# Substitutions in a nanobody modelled against a DUF6985 domain-containing protein

Target, a DUF6985 domain-containing protein or one domain of it: MKKKNSQNTISYVVEDEGIAVDIILPRFGQQPIPVIYLESFEYNKQMKDAIDFITSHQIELYNIINNEMTTYISQVYNQDGNKALSQISLTKIYILLDEKDEYGLMFAWSGDSEHGIGIKMKNMSIVKIGAAEIAFL

Starting nanobody: QVQLQESGGGLVQSGGSLRLSCAASRNIISKLAVGWYRQAPGNQRELVASITTLGIIDYVDSVKGRFTISRDIAENTVYLQMNSLNPEDTAVYYCKGMLLRNFNLTIYWGKGTQVTVSS

In the starting complex, the binder's CDR3 lay across a hydrophobic patch formed by target Leu38, Tyr94, Met106, Ala108, Phe136 and Leu137. CDR2 met target His115 and the helical Glu133. Binder Asp58 and Lys96 formed salt bridges with target Lys128 and Glu39, respectively.

All structures and binding effects were computed, not measured. Numbering is sequential along each chain, not by an antibody scheme. Each step altered the parent sequence, meaning the best binder up to that point.

## 1. Leu54Ile

Leu54Ile was predicted to underperform the parent sequence. In CDR2, leucine had packed against target His115, whereas isoleucine only grazed Glu133. Branching closer to the backbone probably suited the His115 contact less well.

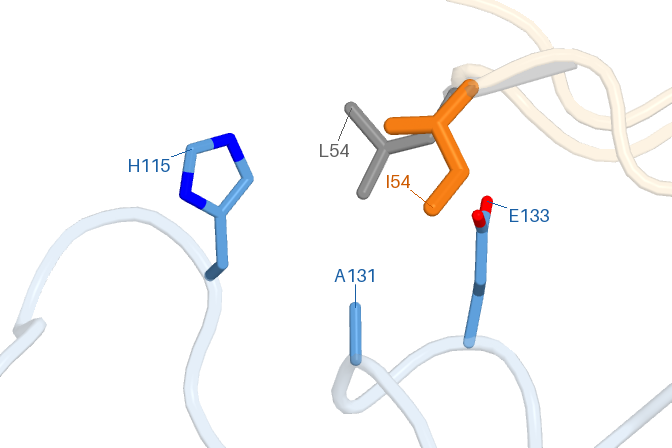
Leu54Ile near target His115, Ala131 and Glu133, with the old side chain gray, the new one orange and target residues blue. The close-ups each come from a single predicted structure, whose polar contacts are dashed; the discussion ignores those that don't recur across predictions.

## 2. Phe103Met + Asn104Val

For Phe103Met + Asn104Val, the computed verdict was an impaired binder. Methionine kept phenylalanine's packing on target Met106 but lost the Ala108 contact and the backbone hydrogen bond to Lys92. Residue 104 remained peripheral. Loss of the aromatic ring was a plausible cause, although these CDR3 substitutions were not separated.

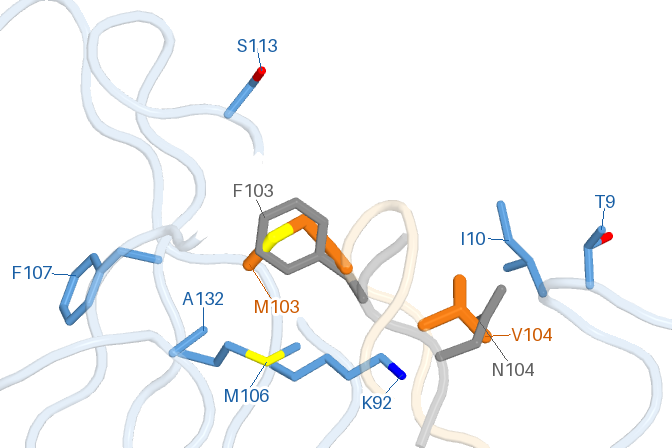
Phe103Met + Asn104Val near target Lys92, Met106 and Ala132.

## 3. Ile56Val

When Ile56Val was introduced, predicted binding was essentially unchanged. This CDR2 isoleucine had only brushed target Lys128, and valine made no persistent contact, so there was apparently little to lose.

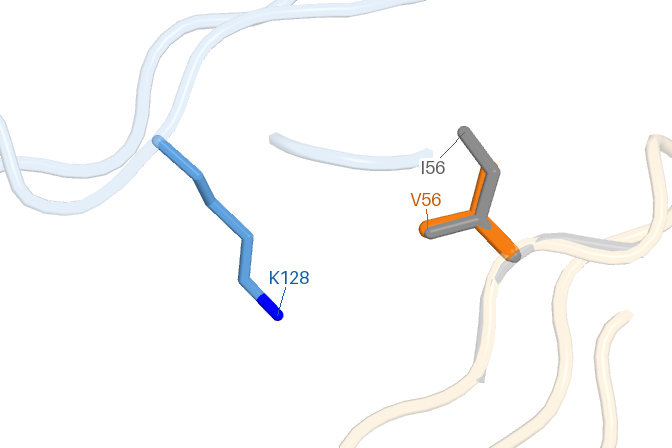
Ile56Val near target Lys128.

## 4. Asn104Ser

Asn104Ser made no appreciable difference to modelled complex formation. Both polar side chains made only glancing contact with target Glu17 and Lys92, consistent with a tolerant position at the rim.

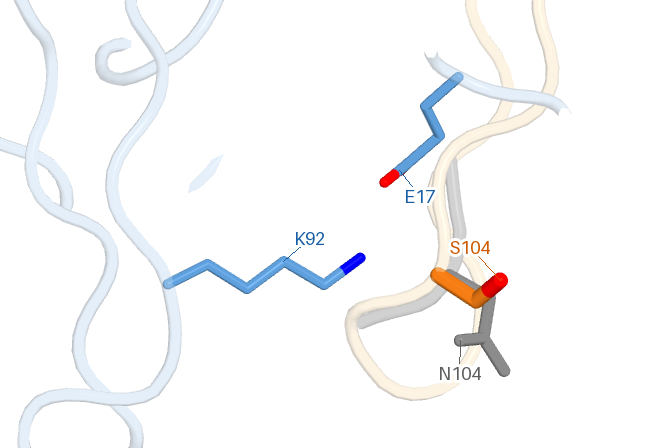
Asn104Ser near target Glu17 and Lys92.

## 5. Asn104Asp

According to the model, Asn104Asp likely had no effect on binding. Aspartate turned a marginal contact with target Lys92 into a salt bridge, but binder Leu105 lost its backbone hydrogen bond and packing with Glu17. These changes may have cancelled.

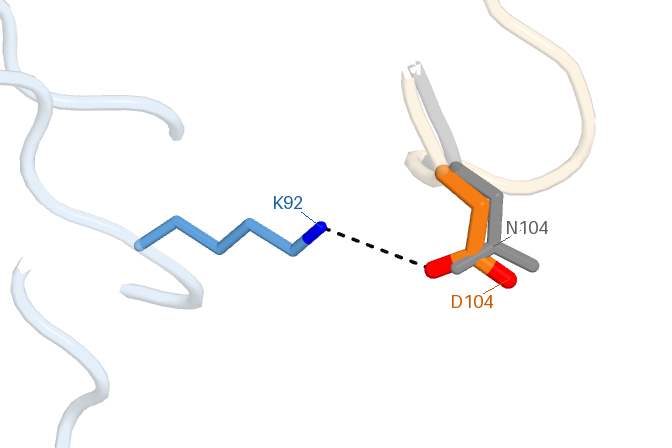
Asn104Asp beside target Lys92.

## 6. Thr53His + Leu105Phe

Thr53His + Leu105Phe was predicted to underperform the parent sequence by a wide margin. Thr53 in CDR2 had hydrogen-bonded to target Glu133, and Leu105 in CDR3 had packed against Glu17, Tyr94 and Phe136. The variant could not be placed reliably on the target. Either ring may have been too bulky, but their effects could not be distinguished.

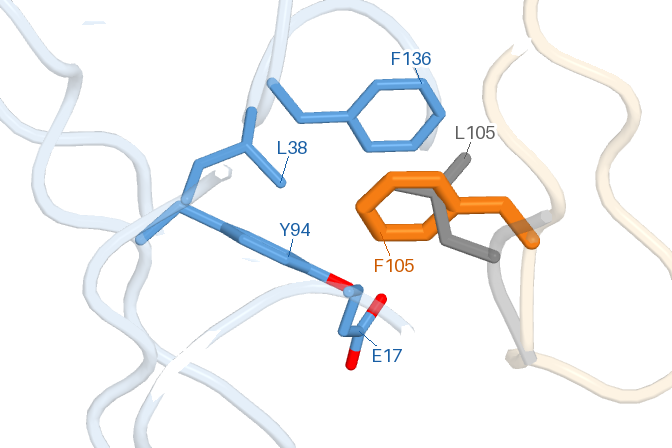
The Leu105Phe site near target Glu17, Leu38, Tyr94 and Phe136.

## 7. Thr53Gln

The Thr53Gln variant was, by prediction, an impaired binder. Glutamine retained the backbone hydrogen bond to target Glu133 but lost threonine's side-chain bond and packing. A short hydroxyl-bearing residue seemed better placed to engage this carboxylate than a long amide.

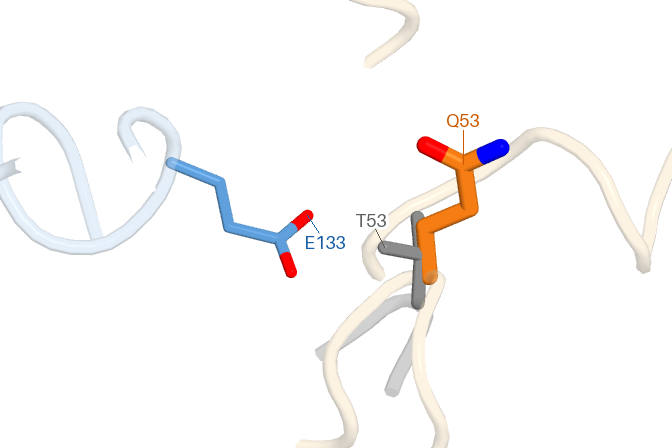
Thr53Gln beside target Glu133.

## 8. Thr53Ser

With Thr53Ser introduced, predicted binding improved. Serine kept the backbone and side-chain hydrogen bonds to target Glu133 without threonine's packing. Binder Ala33 gained contact with Glu133, while Thr52 lost its hydrogen bond and packing there. Removing the methyl group may have let the glutamate settle more favorably, though the contacts alone did not explain the gain. Ser53 was carried forward.

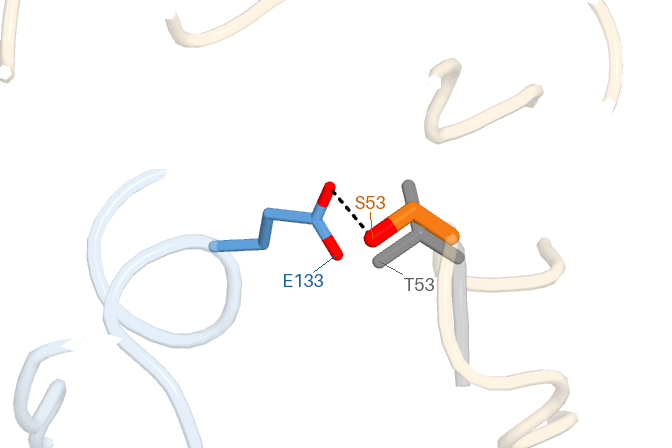
Thr53Ser beside target Glu133.

## 9. Leu105Ala

Leu105Ala caused a large loss in modelled complex formation. Leucine had covered target Glu17, Tyr94 and Phe136, with a backbone hydrogen bond to Glu17. No dependable binding arrangement emerged with alanine, suggesting that this side-chain bulk helped anchor CDR3.

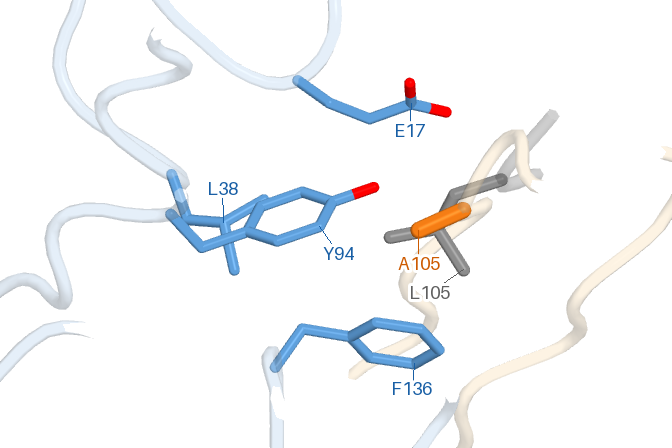
Leu105Ala near target Glu17, Leu38, Tyr94 and Phe136.

## 10. Phe103Tyr

The model indicated that Phe103Tyr likely left binding unchanged. Tyrosine preserved the packing on target Met106, Ala108 and Gly116 and the backbone hydrogen bond to Lys92. It added a hydrogen bond to the Ser113 backbone, whose benefit may have been offset by the cost of removing water from the hydroxyl.

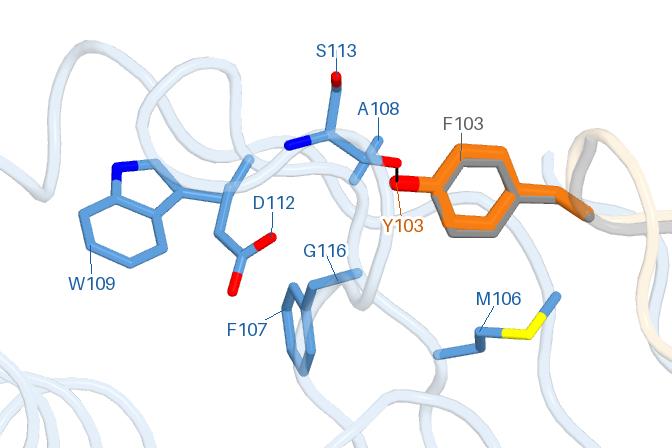
Phe103Tyr near target Met106, Ala108, Ser113 and Gly116.

## 11. Leu100Ile

Leu100Ile was predicted to fall far below the parent sequence. This CDR3 leucine had nestled against target Met106, Ala132 and Phe136, whereas the isoleucine variant had no reliable placement. Since the two residues are isomers, the problem was probably shape, either in the pocket or in the loop's conformation.

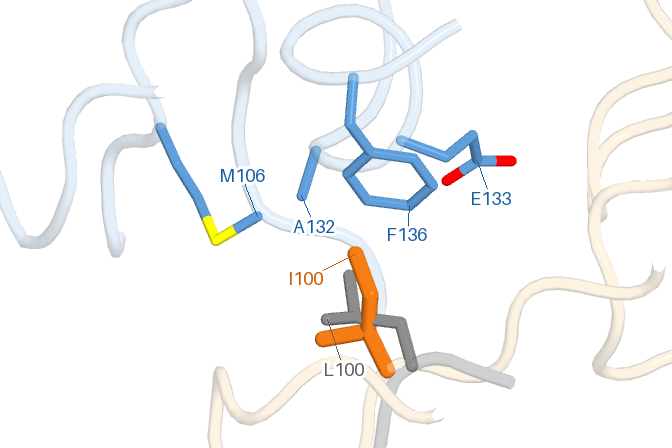
Leu100Ile near target Met106, Ala132 and Phe136.

## 12. Ile107Val

For Ile107Val, the modelled verdict was a weaker binder. Isoleucine, late in CDR3, had packed against target Glu39, which the shorter valine hardly reached. The position appeared to need a side chain long enough to meet the target surface.

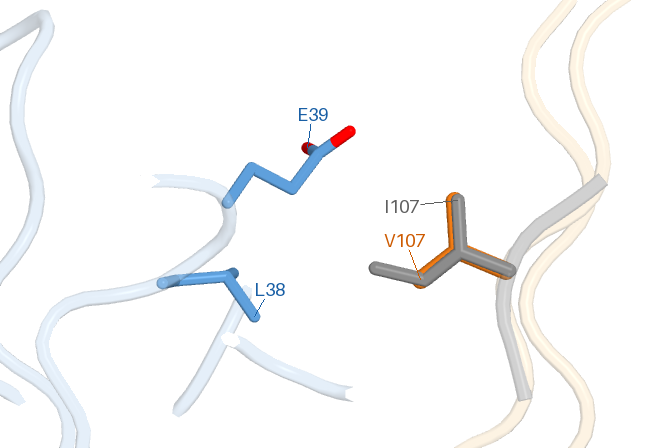
Ile107Val near target Leu38 and Glu39.

## 13. Ile56Gln

When Ile56Gln was introduced, predicted binding improved. Isoleucine had no lasting contact in this parent sequence, whereas glutamine hydrogen-bonded to the backbone of target Ile129 and packed on Ile134. Its longer, polar side chain probably reached a partner unavailable to isoleucine or valine.

Elsewhere, binder Ser50 replaced Ala33 and Thr52 against target Leu137, Thr52 regained packing on Glu133, and Leu105 reached Leu38. Gln56 was carried forward.

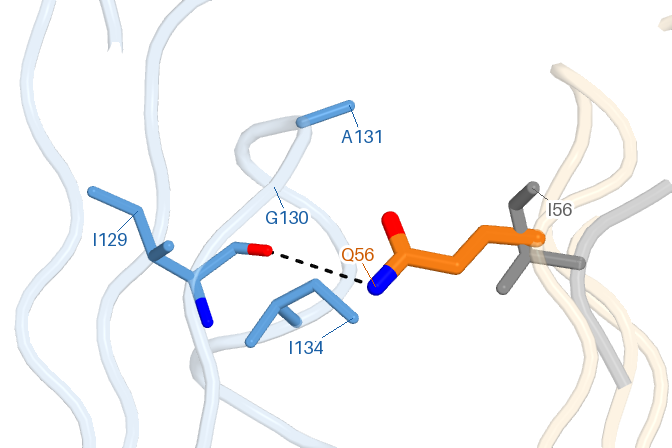
Ile56Gln near target Ile129, Gly130, Ala131 and Ile134.

## 14. Leu105Ala

Leu105Ala, now alongside Gln56, brought a loss in modelled complex formation, though a smaller one than in step 9. Alanine kept the backbone hydrogen bond to target Glu17 and contact with Phe136, but gave up packing on Glu17, Leu38 and Tyr94. This uncovered surface probably accounted for the loss.

CDR2 also shifted. Gln56 exchanged its bond to target Ile129 for hydrogen bonds to Tyr72 and the Ala131 backbone, and packed on Gly130. At target Glu133, Ser53 lost its backbone bond and Thr52 its packing.

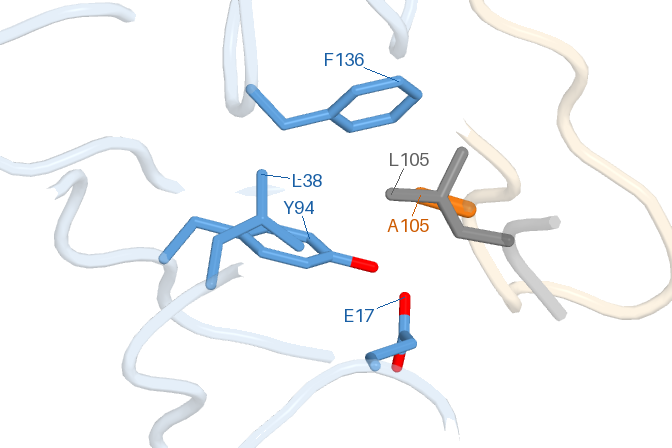
Leu105Ala near target Glu17, Leu38, Tyr94 and Phe136.

## 15. Met98Glu

By the model's account, Met98Glu likely diminished binding. This CDR3 methionine had packed on target Phe136 and Leu137, and glutamate kept only Phe136. A carboxylate was presumably ill-suited to this nonpolar surface. Gln56 again moved toward target Tyr72 and Ala131, leaving Ile129 and Ile134, and Ser53 lost its backbone bond to Glu133.

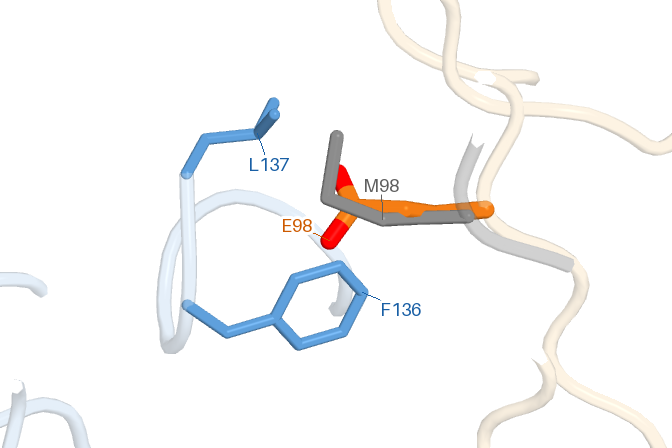
Met98Glu beside target Phe136 and Leu137.

## 16. Leu105Ala + Ile107His

Leu105Ala + Ile107His was predicted to outperform the parent sequence. Of leucine's contacts, Ala105 retained only target Phe136. Whereas Ile107 had packed on Leu38 and Glu39, histidine hydrogen-bonded to Glu17 and packed on Glu17, Leu38 and Phe136, taking over much of Leu105's former role.

CDR2 shifted as in step 14, where Ala105 alone was unfavorable, so the difference was attributable to His107 in this background. Alanine may have made room for the ring, but His107 was never tested beside Leu105. Both substitutions were kept.

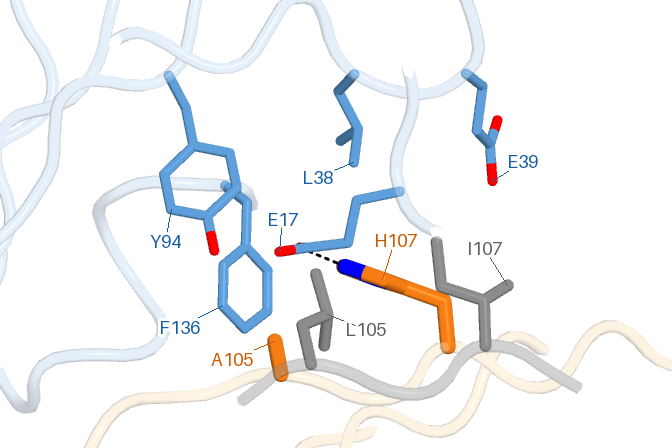
Leu105Ala + Ile107His near target Glu17, Leu38, Glu39, Tyr94 and Phe136.

## Final design

The best design carried Thr53Ser + Ile56Gln + Leu105Ala + Ile107His. It had a confidently modelled interface and was predicted to bind far better than the starting nanobody.

Final sequence: QVQLQESGGGLVQSGGSLRLSCAASRNIISKLAVGWYRQAPGNQRELVASITSLGQIDYVDSVKGRFTISRDIAENTVYLQMNSLNPEDTAVYYCKGMLLRNFNATHYWGKGTQVTVSS

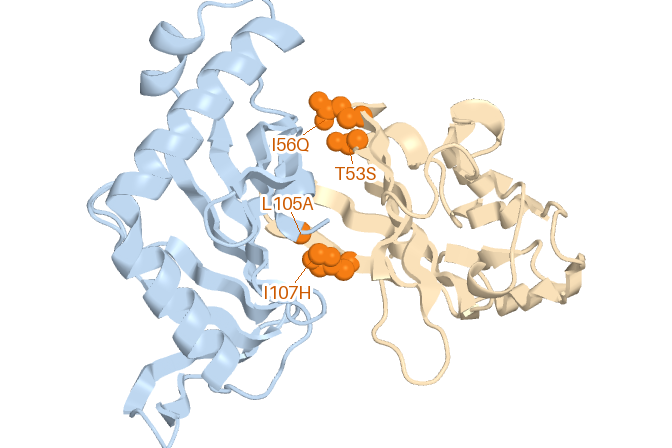
The whole final complex, with the target pale blue, the binder pale orange and side chains that differ from the start as orange spheres.

## What the target favored

The predictions favored a closely fitted hydrophobic CDR3: Met98 on target Phe136 and Leu137, Leu100 against Met106, Ala132 and Phe136, and phenylalanine or tyrosine at 103 over Met106 and Ala108. The surface around target Glu17, Leu38 and Phe136 needed covering, by binder Leu105 or, better, by His107 paired with Ala105.

In CDR2, they favored a small hydroxyl-bearing residue at 53 for target Glu133, leucine at 54 against His115, and glutamine at 56 reaching Tyr72 and the nearby target backbone. Binder Asp58 paired with target Lys128, and binder Lys96 and Trp109 with Glu39, in both starting and final models, but none was varied. Binder position 104 tolerated asparagine, serine or aspartate.

The predictions argued against isoleucine at binder positions 54 and 100, glutamine at 53, glutamate at 98, and shortening 105 or 107 without compensation. An added hydrogen bond or salt bridge did not by itself ensure a predicted gain.